# Mutations in a nanobody directed at a HigA family antidote protein

The target is a bacterial addiction module antidote protein of the HigA family, the antitoxin partner in a toxin–antitoxin pair.

Target sequence: MNTKTIPEPHPGEILLEEYIKPAGVTPYRVAKDSGISQPTMNQIVNGKRPISTETALRLATYFSTSCELWVNLQKNYDLRIAERDLLPRIQAEVKPLQLGAA

Starting nanobody (VHH) sequence: EVKLVESGGGLVQPGGSLRLSCAASGRFVWFYPFGWYRQTPGKQRDLVAGIDFLDRTNYGDSVKGRFTISRDNTKNTVYLQMNSLKPEDTAVYYCAARREGVPSSRSKIYWGQGTQVTVSS

Folding the sequences together gives this model.
Amino acid sequence: MNTKTIPEPHPGEILLEEYIKPAGVTPYRVAKDSGISQPTMNQIVNGKRPISTETALRLATYFSTSCELWVNLQKNYDLRIAERDLLPRIQAEVKPLQLGAA
Amino acid sequence: EVKLVESGGGLVQPGGSLRLSCAASGRFVWFYPFGWYRQTPGKQRDLVAGIDFLDRTNYGDSVKGRFTISRDNTKNTVYLQMNSLKPEDTAVYYCAARREGVPSSRSKIYWGQGTQVTVSS
Repeated sequence: MNTKTIPEPHPGEILLEEYIKPAGVTPYRVAKDSGISQPTMNQIVNGKRPISTETALRLATYFSTSCELWVNLQKNYDLRIAERDLLPRIQAEVKPLQLGAA
Repeated sequence: EVKLVESGGGLVQPGGSLRLSCAASGRFVWFYPFGWYRQTPGKQRDLVAGIDFLDRTNYGDSVKGRFTISRDNTKNTVYLQMNSLKPEDTAVYYCAARREGVPSSRSKIYWGQGTQVTVSS
């Protein structure tokens, strides 16, 4: 029995709750000091926009993390959404390659 | 803050099995890399198994093929399935989680209190 839910929060929520807030700064200050536009930052922390590779580099620099942290977090989120929403249909449409015996 | 509570330890005969659980608190703890470590008196903690948020795993040489780490994000719990237990596996087992980067400038590893596993000969 499976309920279709998203197992992970949006990467922007992790950014806000695990990095920005504990550091005692605001999204405004992070955006200003990292060169991310205020609208982009607001959309990311509200779960409305993905973290792009450029944004990942800026956040990694600002928070002294690897860039891979942000890139992989976003990729994993996108994959889980796609597995929930797209994969059942794709599996019905696409058959695994079958390599026959001689 | 991340709090980790281990459970499932106990006394078991050689060749037996145990499943350890690490219950984590915190809203986003599931994105942290987790590890199981073990320690005998007078020695440093040794890595037993690790798992990251992408479900990539690694194991200490002495436990490969016998132990399996897994994670259930819906329960915020990491498991260690221990099979074919040997007296040498007797130790206190600790769950650990790592936060990368700032703000954690002092310690990036959060530890549980430990659970005792004893494999009697």

The site is mostly helical, with adjoining loops, and draws on two stretches of the target, P7 to A23 and F63 to N76. Residues are numbered sequentially along each chain, not by an antibody scheme.

None of these nanobodies has been made or assayed, and all structures and binding effects are computed. Each round applies mutations to the best design so far. Mutated residues belong to the binder, and the residues they contact belong to the target.

## Round 1: F28→H/W30→F/V102→A

In CDR1, F28 lies against target P9, E13, I14, E17 and E18, and W30 touches E8 and P9. In CDR3, V102 rests on target F63, and their backbones share a hydrogen bond.

The three mutations are expected to leave affinity about the same and are not kept. H28 retains its neighbours and adds hydrogen bonds to E13 and E18, F30 has no steady contact, and A102 preserves both interactions with F63. Gains and losses may offset each other.

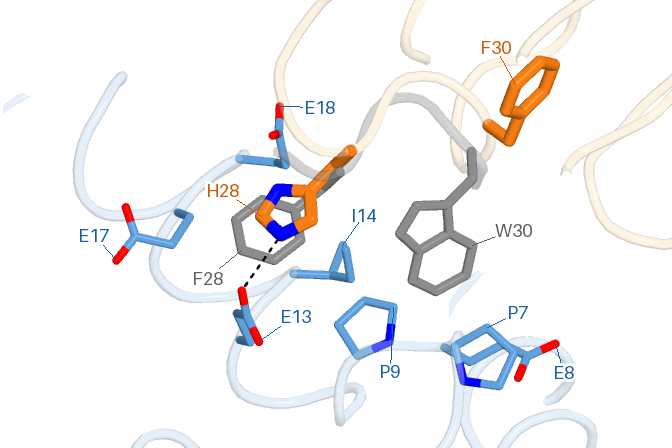
F28→H/W30→F near target E8, P9, E13 and E18, with old side chains in gray, new ones in orange and target residues in blue. In every panel, a dashed line is a polar contact in that particular model; the text follows the consensus of the predictions, so the two can differ.

## Round 2: F28→S/F53→K

The ring of F28 spans the target patch from P9 to E18, while F53 in CDR2 sits against N72 and L73.

Affinity is expected to fall sharply, so the starting design stays. The variant cannot be placed reliably on the target. A small hydroxyl group and a flexible, charged chain are probably poor substitutes for two broad nonpolar rings, though their effects cannot be separated.

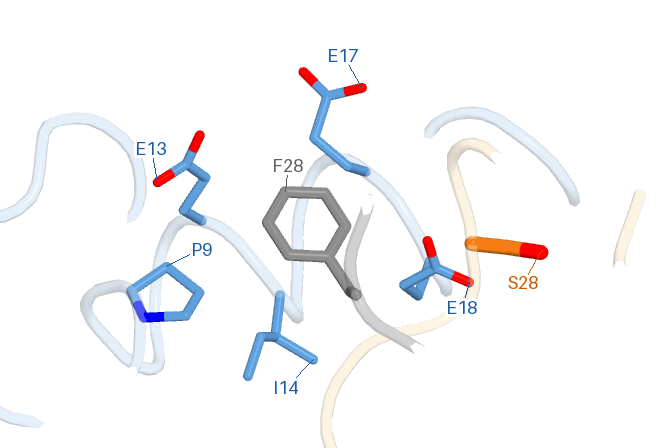
F28→S beside target P9, E13, I14, E17 and E18, with the variant laid onto the earlier design's pose.

## Round 3: E100→Y/P103→K

Binder E100 hydrogen-bonds to the side chain and backbone of target S66, bonds to Y19 through its own backbone, and touches T65 and L69. P103 contacts target P22 and A23.

Little change in affinity is expected, and the pair is set aside. The nanobody shifts: Y100 leans on E18 and Y19 and hydrogen-bonds to the E18 backbone, while K103 has no lasting partner. Binder F31 leaves target Y19, and binder V102 leaves F63. The new tyrosine contacts may compensate for these losses.

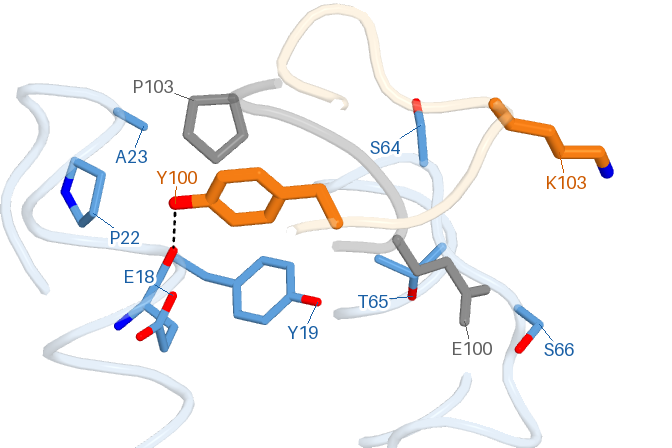
E100→Y/P103→K with target E18, Y19, P22, A23 and S66.

## Round 4: F28→N/F31→M/F53→L

F28 covers target P9, E13, I14, E17 and E18. F31 meets I14, Y19 and L73, and F53 meets N72 and L73.

This combination is expected to reduce affinity greatly and is dropped. No dependable binding arrangement emerges. Methionine and leucine remain hydrophobic, which hints that ring shape matters, but the polar asparagine could also account for the loss.

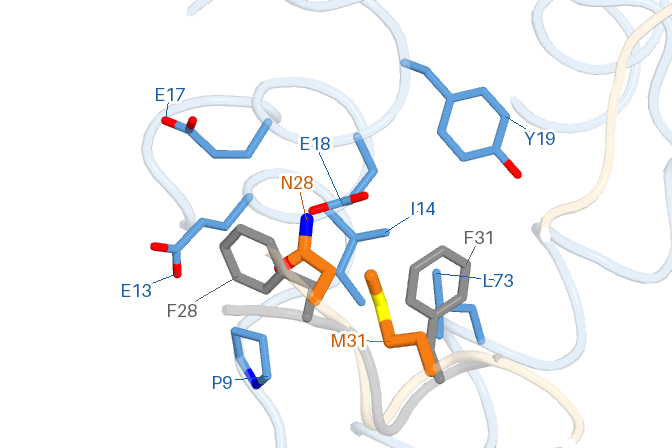
F28→N/F31→M near target I14, E18, Y19 and L73, with the variant superimposed on the earlier design's pose.

## Round 5: Y32→F/F53→H

Binder Y32 forms a hydrogen bond with target E18, and F53 rests on N72 and L73.

Reduced affinity is expected, leaving the starting design as the best so far. The variant's contacts are uncertain. Phenylalanine lacks the hydroxyl that can donate a hydrogen bond to glutamate, and histidine is a more polar neighbour for target L73, so either change could contribute.

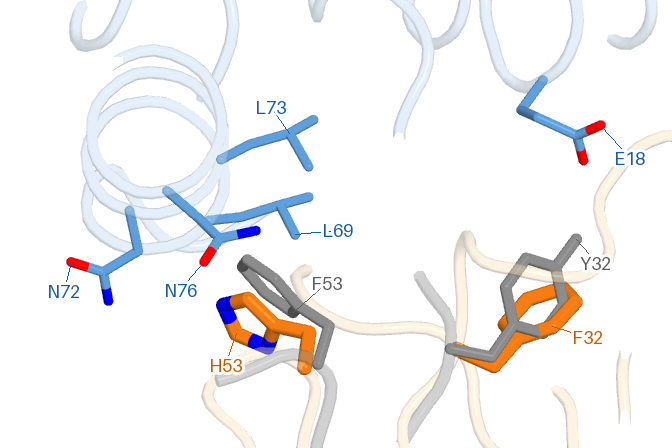
Y32→F/F53→H near target E18, N72 and L73, with the variant placed in the earlier design's pose.

## Round 6: W30→F/V102→P/S105→P

W30 touches target E8 and P9, V102 has its packing and backbone bond with F63, and S105 makes no steady contact.

These mutations are expected to enhance affinity greatly, and all three are carried forward. F30 still touches E8 and P9, P102 moves to target S64, and P105 reaches A23. Binder S104 gains a hydrogen bond to the target P22 backbone, and Y32 now also packs against E18. Binder L54 trades N76 for E68, and P103 lets go of P22 and A23.

Proline has no backbone NH and restricts the chain's rotation, so the two new prolines may hold CDR3 in a shape that suits the site. No single mutation can be given the credit.

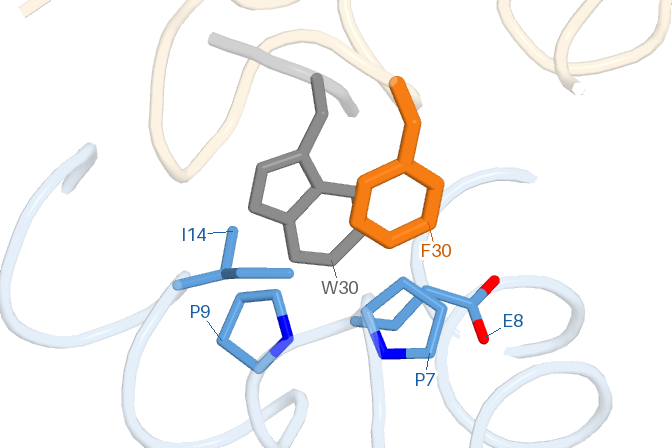
W30→F beside target P7, E8, P9 and I14.

## Round 7: F31→L/L54→H/S104→L

In the new best design, F31 contacts target I14 and L73, and L54 contacts E68 and N72. S104 bonds to the P22 backbone and touches A23.

The variant is expected to have reduced affinity and is not retained. L31 keeps both partners, H54 touches E68 and hydrogen-bonds to S66, and L104 lies against Y19, P22 and A23. However, the serine's hydrogen bond is gone, and binder F53 loses target L73. These losses may outweigh the added contacts.

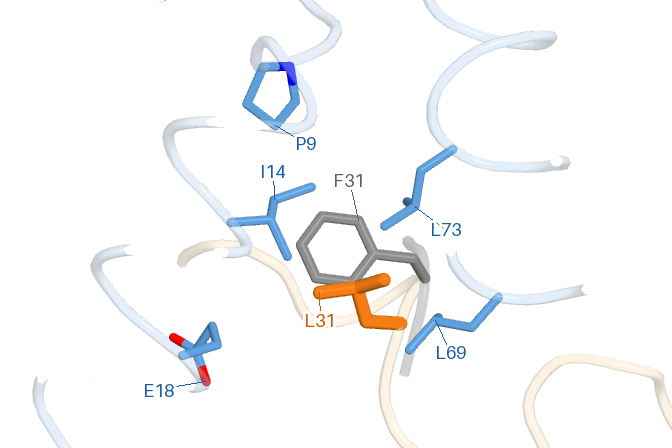
F31→L among target P9, I14, E18, L69 and L73.

## Round 8: F28→Y

F28 sits against target P9 and I14 and three glutamates, E13, E17 and E18.

Tyrosine here is expected to enhance affinity, and it joins the best design so far. Y28 keeps all of that packing and adds a hydrogen bond to E13. Farther away, binder R106 gains a bond to the target K21 backbone. The likely benefit is a hydroxyl that suits the acidic surroundings without sacrificing the ring.

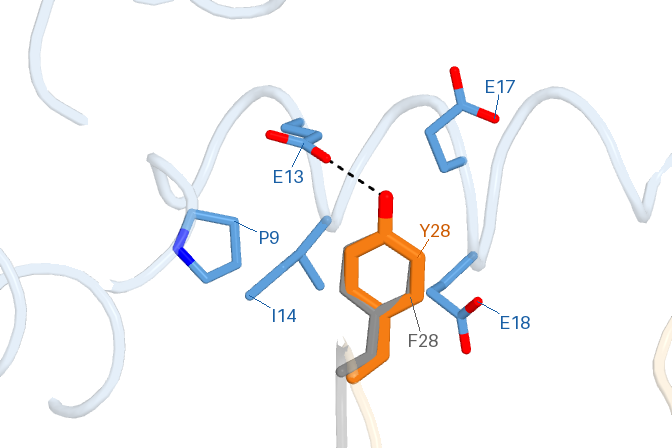
F28→Y against target P9, E13, I14, E17 and E18.

## Round 9: P105→Y

Binder P105 rests on target A23.

The mutation is expected to reduce affinity, so proline stays. Y105 still touches A23 and hydrogen-bonds to the Y19 backbone, and binder L54 regains N76. In CDR1, however, F30 loses target I14 and L73, and F31 loses E18. A bulkier, less constrained residue in CDR3 may disturb how these rings are seated.

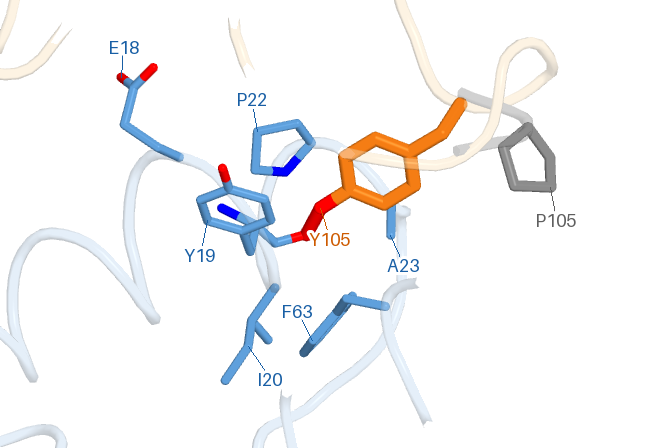
P105→Y near target Y19, P22 and A23, with the old binder laid onto the new pose.

## Round 10: F30→N/F31→R/S104→I

F30 contacts target E8, P9, I14 and L73, and F31 contacts I14, E18, Y19, L69 and L73. S104 bonds to the P22 backbone and touches A23.

A large reduction in affinity is expected, and the mutations are discarded. The modelled complex is too uncertain to assign contacts. Polar and charged groups probably fit poorly against target I14 and L73, and the isoleucine side chain cannot replace the serine's hydrogen bond.

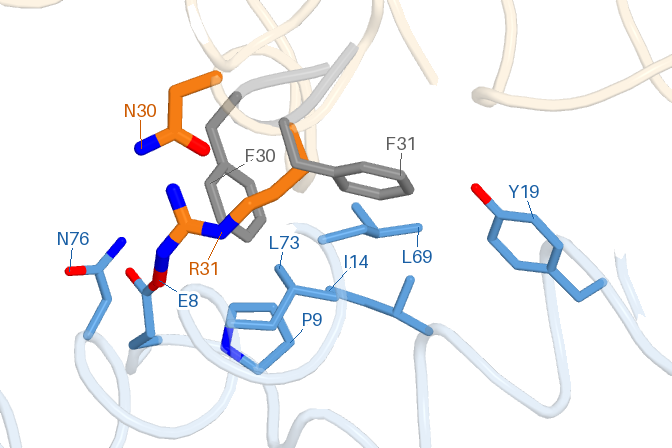
F30→N/F31→R with target P9, I14, Y19, L69 and L73.

## Round 11: F34→Y

Binder F34, in CDR1, has no steady contact with the target.

Affinity is expected to be essentially unchanged, and F34 remains. Y34 is likewise out of contact, which probably leaves its hydroxyl little to contribute. Binder F30 loses target I14 without an evident cost.

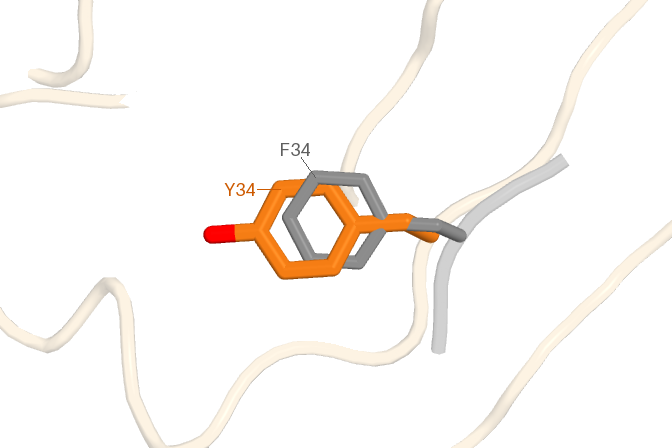
F34→Y, with no target residue close enough to be drawn.

## Round 12: S107→L

S107, in CDR3, only grazes target P22.

Leucine is expected to make little difference to affinity and is not adopted. L107 settles against E18 and P22, but binder S104 and P105 both lose A23, and R106 loses its backbone bond to P22. The loop appears to exchange one set of contacts for another of similar value.

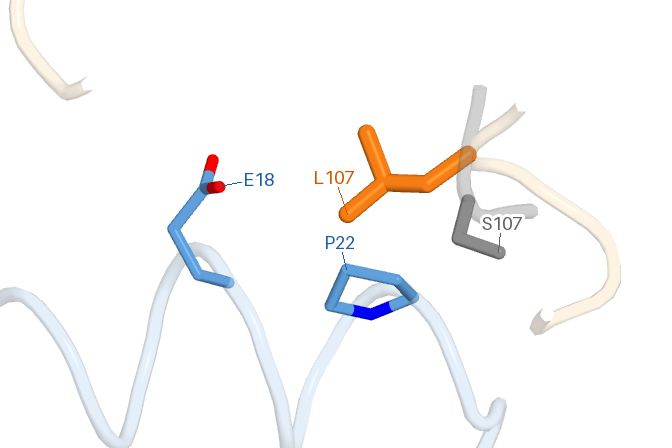
S107→L beside target E18 and P22.

## Round 13: F31→Y/F53→S

F31 lies among target I14, E18, Y19, L69 and L73, while F53 covers N72 and L73.

Together the mutations are expected to reduce affinity severely, and neither is kept. The nanobody finds no well-defined position. Serine removes a nonpolar surface from target L73, and tyrosine may push a hydroxyl into largely nonpolar surroundings. Either or both could be responsible.

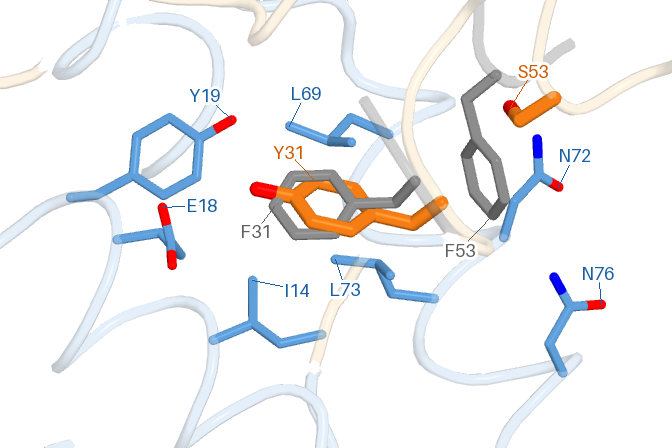
F31→Y/F53→S with target I14, Y19, L69, N72 and L73.

## Round 14: Y28→F/P33→E

Y28 contacts target P9, E13, I14, E17 and E18 and hydrogen-bonds to E13. P33 has no steady partner on the target.

Enhanced affinity is expected, and both mutations enter the best design so far. F28 keeps the packing without the hydrogen bond, and E33 makes no steady contact. Binder E100 loses target T65, and R106 loses its bond to K21.

The contacts do not explain the gain. Because tyrosine alone is favored over phenylalanine in round 8, an indirect effect of E33 on CDR1 is plausible, but that mutation is not examined on its own.

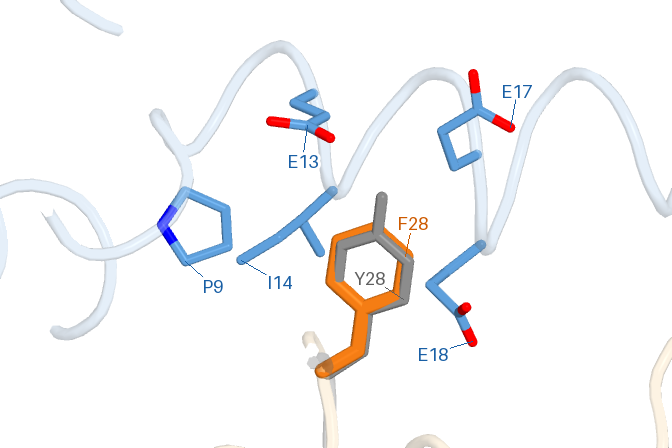
Y28→F against target P9, E13, I14, E17 and E18.

## Round 15: F30→W/D52→N/R106→G

F30 touches target E8, P9, I14 and L73, whereas D52 has no steady contact. R106 lies against target P22, with a hydrogen bond between their backbones.

This set is expected to reduce affinity and is left behind. W30 keeps the same partners, N52 stays out of contact, and G106 retains only the backbone bond. Binder R27 loses target P9, and P105 loses A23. Glycine may loosen CDR3, or the larger ring may displace its neighbours.

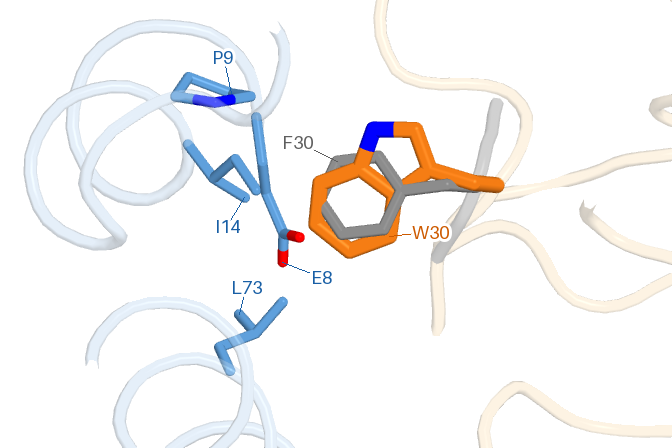
F30→W beside target E8, P9, I14 and L73.

## Round 16: R27→P/P105→T/R106→M

R27 touches target P9 and forms a salt bridge with E13. P105 rests on A23, and R106 has its packing and backbone bond with P22.

The expected result is reduced affinity, so the best design is unchanged. P27 and T105 make no steady contacts, and binder S104 loses both P22 and A23. M106 spreads over target Y19, P22, A23 and F63, binder R99 gains a salt bridge with E18, and E100 regains T65. These additions apparently do not repay the loss of the E13 salt bridge and the hydrogen bonds to P22.

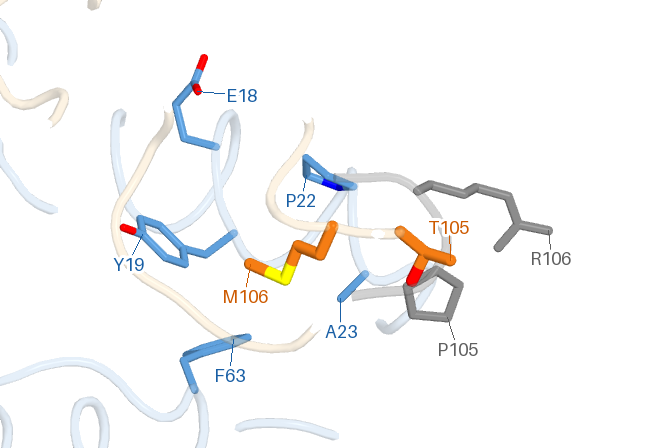
P105→T/R106→M near target Y19, P22, A23 and F63, with the old binder laid onto the new pose.

## The best design: W30→F/P33→E/V102→P/S105→P

The round 14 variant is the best overall and is expected to have much higher affinity than the starting design. Its interface is predicted with confidence.

Final sequence: EVKLVESGGGLVQPGGSLRLSCAASGRFVFFYEFGWYRQTPGKQRDLVAGIDFLDRTNYGDSVKGRFTISRDNTKNTVYLQMNSLKPEDTAVYYCAARREGPPSPRSKIYWGQGTQVTVSS

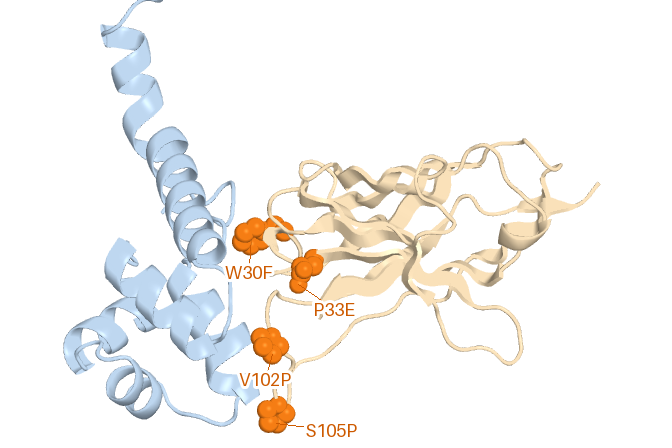
The whole final complex, with the target in pale blue, the binder in pale orange and side chains that differ from the start as orange spheres.

## What this target wants from a binder

The predictions favor aromatic rings at binder positions 28, 30, 31 and 53, covering the nonpolar surface of target P9, I14, Y19, L69 and L73. The best design has phenylalanine at all four, and tyrosine also suits position 28, where glutamates border the patch. Around these rings, the favored design matches the target's polar groups: R27 pairs with target E13, Y32 hydrogen-bonds to E18, R99 to the E18 backbone, and E100 to S66. It also carries glutamate at position 33, for reasons the contacts leave open.

In CDR3, the predictions favor prolines at 102 and 105, against target S64 and A23, with the S104 side chain and the R106 backbone bonded to the backbone of target P22.

The main thing to avoid is stripping rings from the aromatic cluster or replacing them with small polar or charged side chains. Every large predicted loss alters at least two of those four positions. Larger side chains at CDR3 positions 104, 105 and 107 add local contacts, but they come with losses elsewhere and bring no predicted gain in affinity.